Scientist: The target is a bacterial L-PSP mRNA endoribonuclease, with this sequence: MNKTIISTDQAPAAIGPYSQAVKAGNFLFISGQIPIDPATGNVVAGDIQDQTRQCIKNLQAICEAAGASLRDVVKTSVFIKDMNQFARVNEIYAQYFSDEPPARACVEVSCLPKNVLVEIEAVVYIK

The starting minibinder is: SRYVRFFESLTEDELRALFRRAGVSEELRRALLEDFRAGRGSRRGMIQLGRRNPDASDEEMAERVANLFENYQ

Folding the sequences together gives this model.
């Protein structure tokens, strides 16, 4: 099996029985990113838009550690605490995923780790 | 950084001292110790904190380590 663990100090450390990302063949599977600032280990201050930006920055750092970029993301899953806020998430999301955006699901959930407002996971295709 | 070297050689006794300083619960301590013994992310996460924060004071680093422990999933 061709399985490689990807890790970077530019994204929140994976503490527990999981990896920041796993590369298998040409695909990189990135664990769901909550809006933790990797330098402090704290959830960022601010609202859902500030949290969305940090989630995507964390995804971007992991893409870069694997030699890829956000343009190589082919699928995202967005987990949101309050679906009424989706338009505000989209405002930030569209700044990062504009050209040929990835496939996407968005779902409302009962609870997220650290009581955050948003979590985003991604699948990346690496040639 | 002095923190990277410290975390790379961290013993279980030193880890337990970090747990006491961070005030982690007994249940969380057990989970973190298992994670550490298994060679999963606990040591790597601390090394990454050291690498990213080479100029942090000991108090600042201890706070970041406590936050890392509380981010266990």
């Amino acid at each position: 099996m061709n399985k490689t663990i990807i890790s970077t100090d530019q994204a929140p450390a994976a503490i527990g029985p999981y990896s920041q990302a796993v590369k298998a063949g040409n695909f990189l599977f990135i664990s769901g990113q909550i809006p933790i600032d990797p330098a402090t280990g704290n959830v960022v201050a601010g609202d859902i838009q500030d949290q969305t930006r940090q989630c995507i920055k964390n995804l971007q750092a992991i893409c870069e550690a694997a030699g890829a970029s956000l343009r190589d993301v082919v699928k995202t899953s967005v987990f949101i605490k309050d679906m009424n806020q989706f338009a505000r998430v989209n405002e930030i999301y569209a700044q990062y995923f504009s050209d040929e955006p990835p496939a996407r699901a968005c779902v409302e959930v009962s609870c997220l780790p650290k009581n955050v407002l948003v979590e985003i996971e991604a699948v990346v295709y690496i040639k | 950084s002095r923190y990277v070297r410290f975390f790379e050689s961290l013993t279980e006794d030193e880890l337990r001292a970090l747990f006491r300083r961070a005030g982690v619960s007994e249940e969380l301590r057990r989970a973190l110790l298992e994670d550490f013994r298994a060679g999963r992310g606990s040591r790597r996460g601390m090394i990454q904190l050291g690498r990213r924060n080479p100029d942090a004071s000991d108090e600042e680093m201890a706070e970041r380590v406590a936050n890392l422990f509380e981010n266990y999933q």

Where do they meet?

Colleague: On the target's loops. Binder helix 4 lies by target Ser7 to Gln10, while helix 5 and the tail reach target Ile15 to Pro17, Ile36, Ala39 to Asn42, Pro113 and Lys114. All structures and outcomes here are computed predictions, untested by experiment.

Scientist: What does R44L/Q73G do to the binder?

Colleague: Predicted binding is reduced. Originally, binder Arg44 grazes target Ser7, and binder Gln73 rests against target Pro113 and shares a backbone hydrogen bond with target Ile15. The mutant cannot be placed reliably, and neither substitution can be blamed alone.

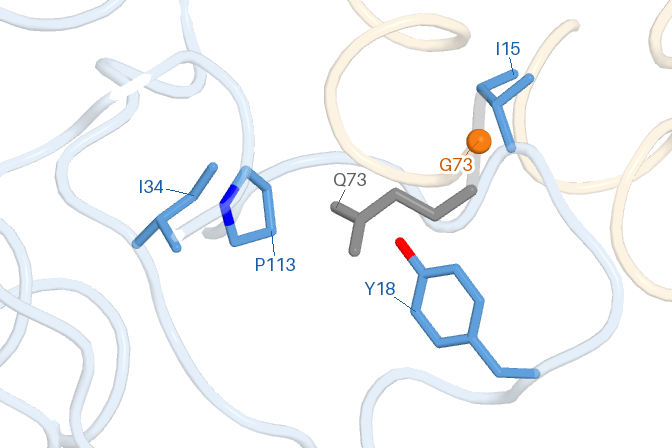
Q73G is shown near target Ile15 and Pro113, with the old side chain gray, the new residue orange and the target's residues blue. Dashes in these pictures mark polar contacts in a single prediction; the text follows the consensus of the predictions, so the two can differ.

Scientist: And Q48M/N53L?

Colleague: The predicted effect is negative. Binder Gln48 hydrogen-bonds to target Ser7 and the Thr8 backbone, while binder Asn53 brushes target Ala39. Methionine cannot replace those bonds, which may matter, but two residues change and the new arrangement is uncertain.

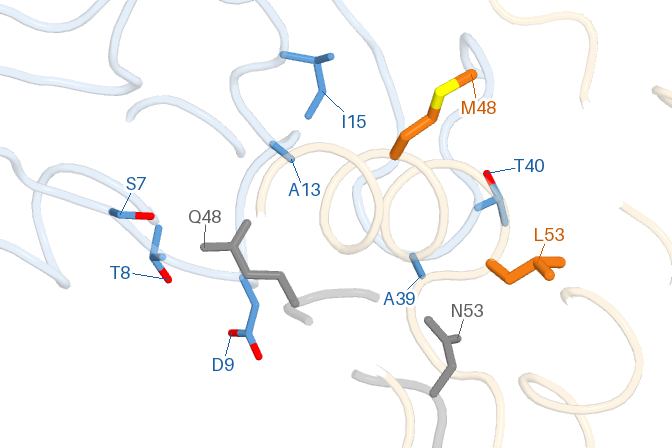
Q48M/N53L is overlaid on the earlier pose, near target Ser7, Thr8, Asp9 and Ala39.

Scientist: What about N67G?

Colleague: It is inferior by the score. Binder Asn67 lies against target Gly41 and hydrogen-bonds to target Asn42 and the Thr40 backbone. The mutant has no dependable placement, plausibly because glycine removes the polar side chain and loosens helix 5.

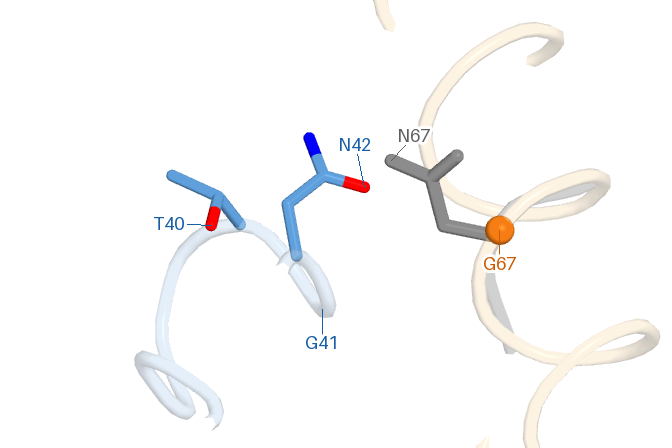
N67G is shown beside target Thr40, Gly41 and Asn42.

Scientist: How does S42L fare?

Colleague: Predicted binding is improved, making this the current lead. In helix 4, binder Ser42 only skims target Ile15, whereas leucine nestles against it. That hydrophobic contact seems to outweigh two losses: binder Gln48's hydrogen bond to target Ser7, and binder Asn67's packing against target Gly41.

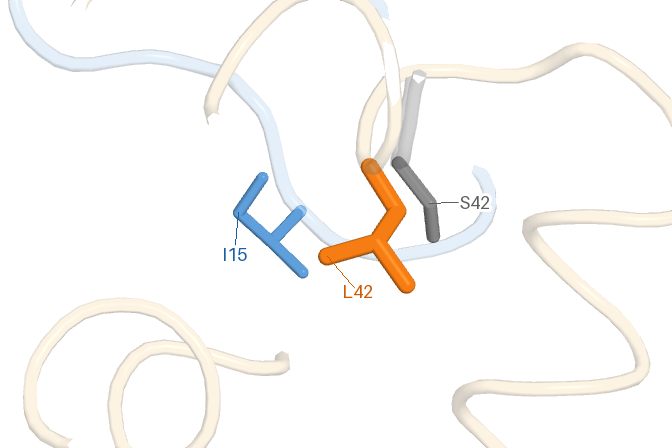
S42L is shown beside target Ile15.

Scientist: What happens with E34A/E70S?

Colleague: The predicted effect is positive, and both substitutions are kept. Binder position 34, in helix 3, has no lasting target contact either way. In helix 5, Glu70 bonds to target Lys114 through its backbone, while Ser70 offers a side-chain hydrogen bond. Binder Leu49 also gains contact with target Thr40, and binder Asn67 bonds to the target Gly41 backbone. This pair alone cannot assign the credit.

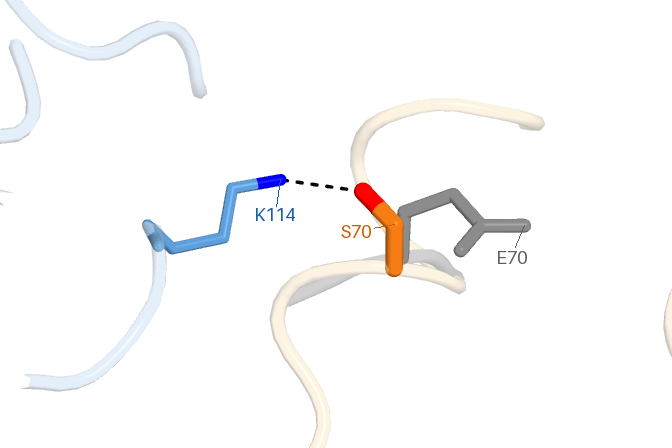
E70S is shown beside target Lys114.

Scientist: And S70N/Q73R?

Colleague: By the score, it is inferior to the current lead. Binder Arg73 keeps glutamine's contacts and adds packing with target Tyr18, a hydrogen bond to the target Gly32 backbone and a salt bridge to target Glu119. However, binder Asn70 holds target Lys114 only through its backbone, binder Leu49 leaves target Thr40, and binder Asn67 shifts its bond from the target Gly41 backbone to that of Thr40. Extra contacts need not add up to a better design.

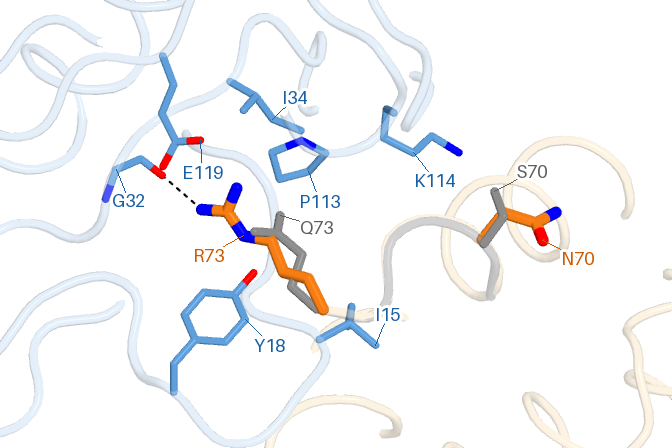
S70N/Q73R is shown with target Tyr18, Gly32, Lys114 and Glu119.

Scientist: What does G23E do?

Colleague: Predicted binding is essentially unchanged, so Gly23 stays. Neither residue at this binder loop position engages the target consistently.

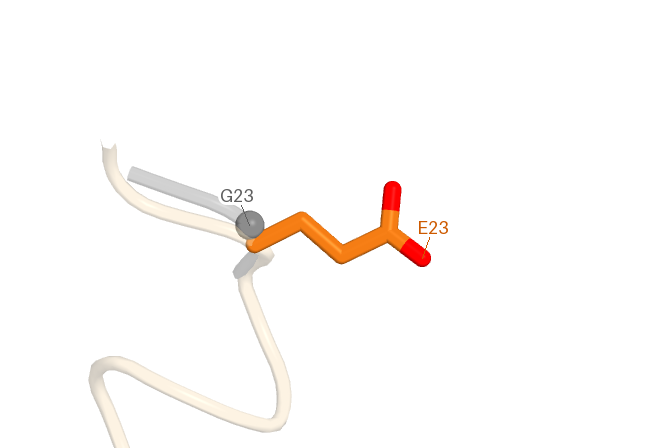
G23E is shown with no target residue close enough to draw.

Scientist: How about R51M?

Colleague: Predicted binding is sharply reduced. Binder Arg51, in helix 4, forms a salt bridge with target Asp9, and the mutant's position on the target is unclear. Methionine is long but neutral, which suggests that the charge matters.

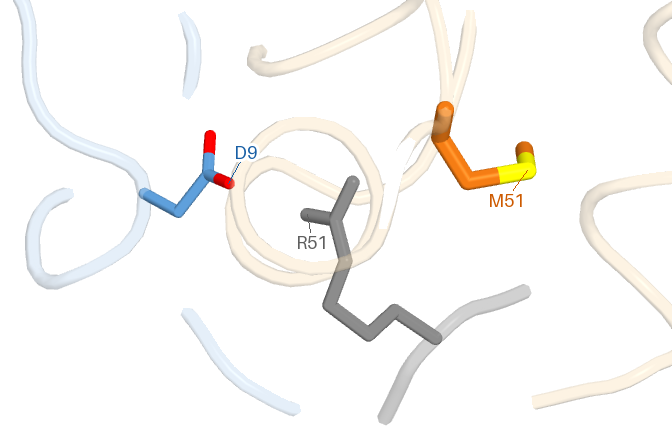
R51M is overlaid on the earlier pose beside target Asp9.

Scientist: And D35E/N71H?

Colleague: The predicted effect is strongly negative. Binder Asp35 hydrogen-bonds to the target Gly16 backbone. Binder Asn71 touches target Ile36 and bonds to target Lys114 and the Gly41 backbone. Larger side chains may spoil this geometry, but no trustworthy complex emerges, and their effects cannot be separated.

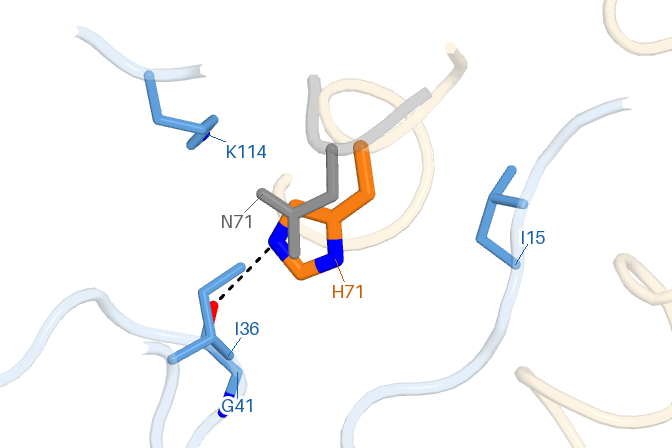
N71H is shown among target Ile15, Ile36, Gly41 and Lys114.

Scientist: What about the reversion S70E?

Colleague: It is inferior by the score. Binder position 70 returns to a backbone bond with target Lys114, binder Leu49 loses target Thr40, and binder Asn67 loses its bond to target Gly41. Since Ala34 remains in the binder, this isolates a benefit from serine. A small hydroxyl apparently suits the spot better than a charge complementary to lysine.

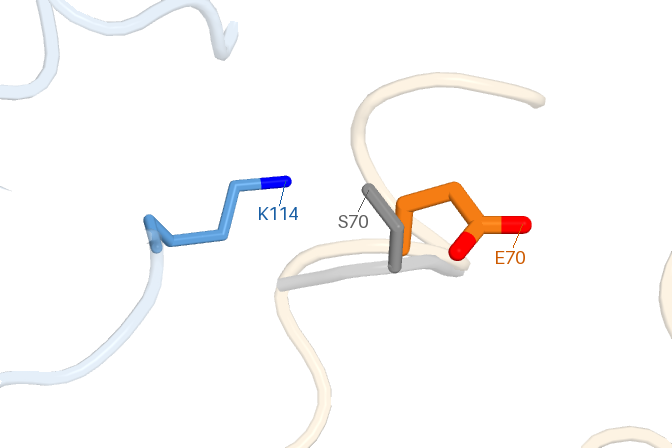
S70E is shown beside target Lys114.

Scientist: What comes of L68E/S70D?

Colleague: Predicted binding is greatly reduced. In the current lead, binder Leu68 sits against target Ile15 and binder Ser70 bonds to target Lys114; the mutant's contacts are unresolved. A charge beside hydrophobic isoleucine is probably costly, though the aspartate may contribute too.

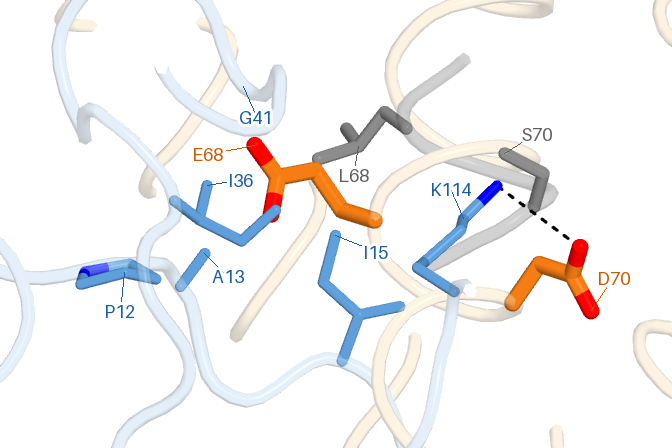
L68E/S70D is shown with target Ile15, Ile36 and Lys114.

Scientist: And L49F?

Colleague: It is far inferior by the score. Binder Leu49, in helix 4, leans on target Thr40, while the phenylalanine version has no reliable docking. Hydrophobicity alone seems insufficient, so shape may matter.

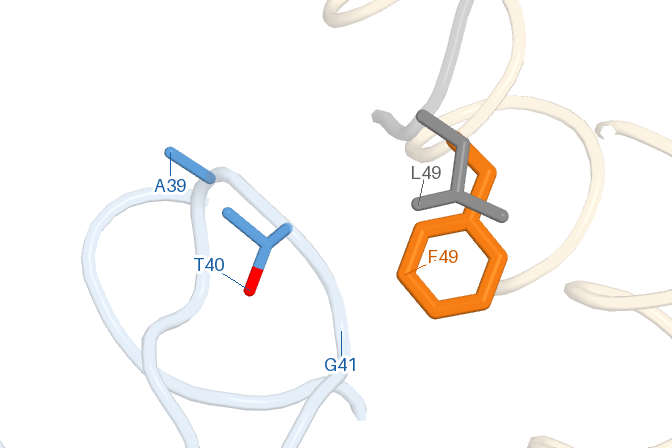
L49F is shown near target Ala39, Thr40 and Gly41.

Scientist: How does I47L do?

Colleague: Predicted binding is improved, and Leu47 joins the current lead. Neither residue at this helix 4 position has a persistent target contact. Binder Asp35 loses its bond to target Gly16, and binder Leu42 its packing with target Ile15. The contacts do not explain the gain.

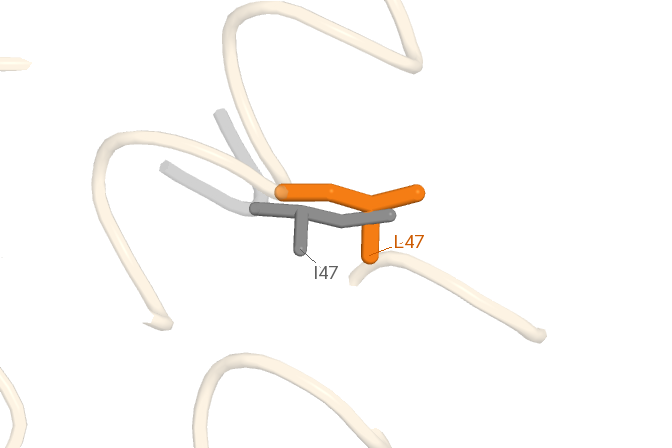
I47L is shown with no target residue within drawing range.

Scientist: What about L49S?

Colleague: The predicted effect is heavily negative, with no credible placement. Serine is probably too small and polar to reproduce binder Leu49's contact with target Thr40. Together with phenylalanine, it points to a need for leucine's size and shape.

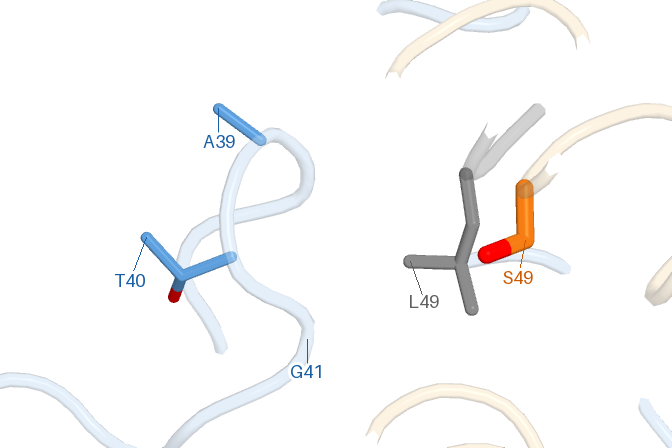
L49S is shown near target Ala39, Thr40 and Gly41.

Scientist: And G41L/N53F?

Colleague: Predicted binding is much reduced. Binder Gly41 lightly touches target Ala14 and Ile15, and binder Asn53 now hydrogen-bonds to the target Ala39 backbone. Leucine could crowd the first site, and phenylalanine's ring cannot make that bond. With the mutant's pose uncertain, either could be responsible.

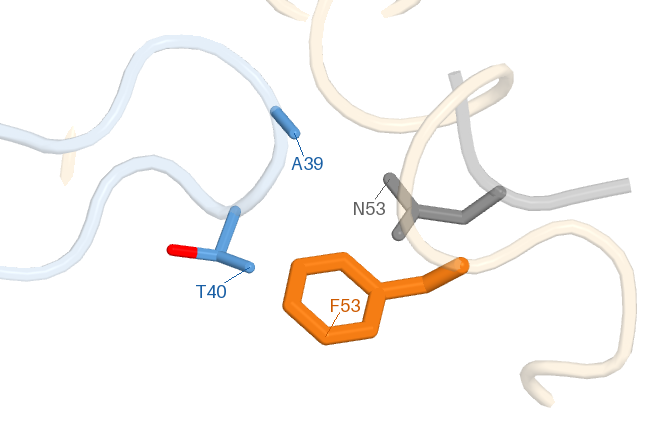
N53F is overlaid on the earlier pose near target Ala39 and Thr40.

Scientist: What does E14Q do?

Colleague: It is about level by the score and is not kept. This position in binder helix 2 holds no steady contact with the target, charged or neutral.

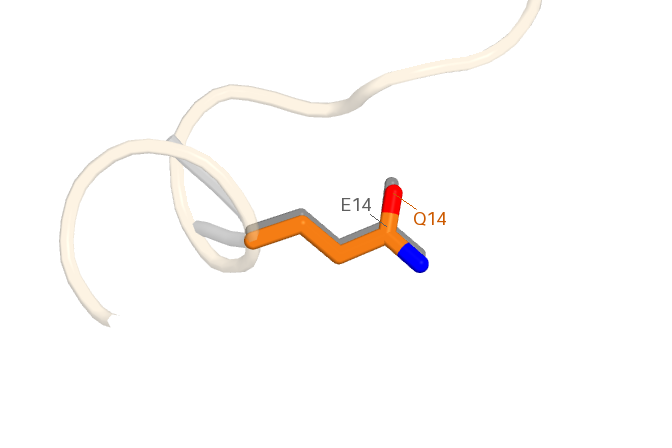
E14Q is shown with no target residue near enough to include.

Scientist: And R29Q?

Colleague: The predicted effect is roughly neutral, so Arg29 stays in binder helix 3. Neither side chain maintains contact with the target.

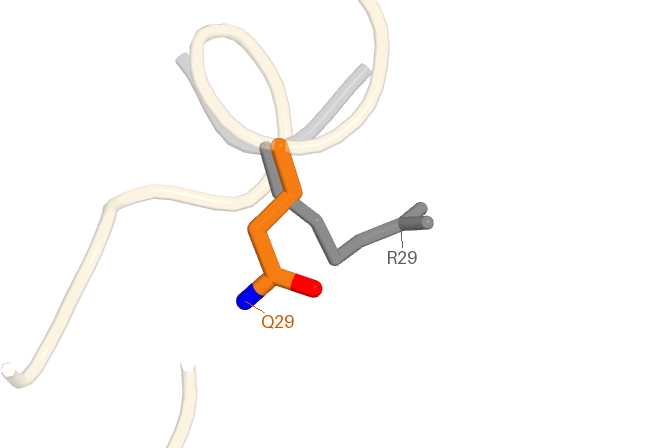
R29Q is shown with no target residue close enough to appear.

Scientist: How about R64L?

Colleague: It is superior by the score and is carried forward. In helix 5, both binder Arg64 and Leu64 press against target Thr40, while binder Asn67 gives up a hydrogen bond to target Lys114. Leucine may suit threonine's methyl group better, though the contacts offer no clear explanation.

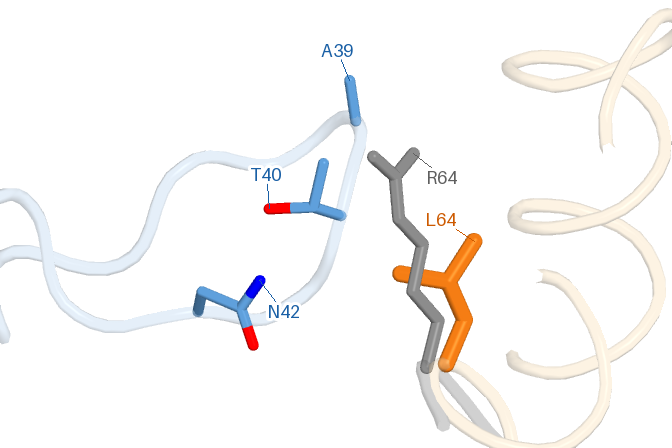
R64L is shown beside target Ala39, Thr40 and Asn42.

Scientist: Which design is best overall?

Colleague: The one carrying E34A/S42L/I47L/R64L/E70S, with a confidently modelled interface and predicted binding greatly improved over the start. Its sequence is: SRYVRFFESLTEDELRALFRRAGVSEELRRALLADFRAGRGLRRGMLQLGRRNPDASDEEMAELVANLFSNYQ

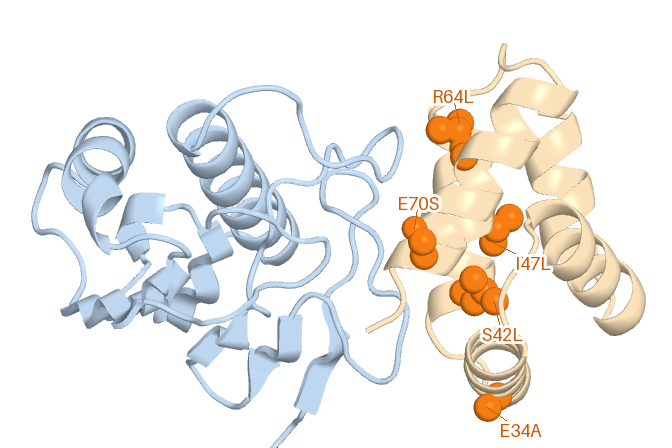
The final complex is shown with the target pale blue, the binder pale orange and the side chains that differ from the start as orange spheres.

Scientist: So what does this target want from a binder?

Colleague: The predictions favor leucine-sized hydrophobic contacts: binder Leu49 and Leu64 on target Thr40, and binder Leu68 on target Ile15. They also favor leucine at binder positions 42 and 47, although neither ends with a steady target contact. Binder Tyr72 covers target Ile15 to Pro17 and binder Arg40 meets target Pro17, but neither is varied here.

Around these, they favor well-placed polar groups. The clearest cases are positively charged binder Arg51 at target Asp9, binder Asn67 at target Gly41 and Asn42, and small binder Ser70 at target Lys114. Binder Gln48, Arg52, Asn53, Asn71 and Gln73 hydrogen-bond to the target's loop backbones, though their individual worth is not isolated.

The predictions argue against removing the charge at binder position 51 or the side chain at 67, putting a ring or a small polar residue at 49, and restoring glutamate at 70. Less certainly, they discourage a charge at 68 and hydrophobic replacements for the amides that bond to the target's backbone.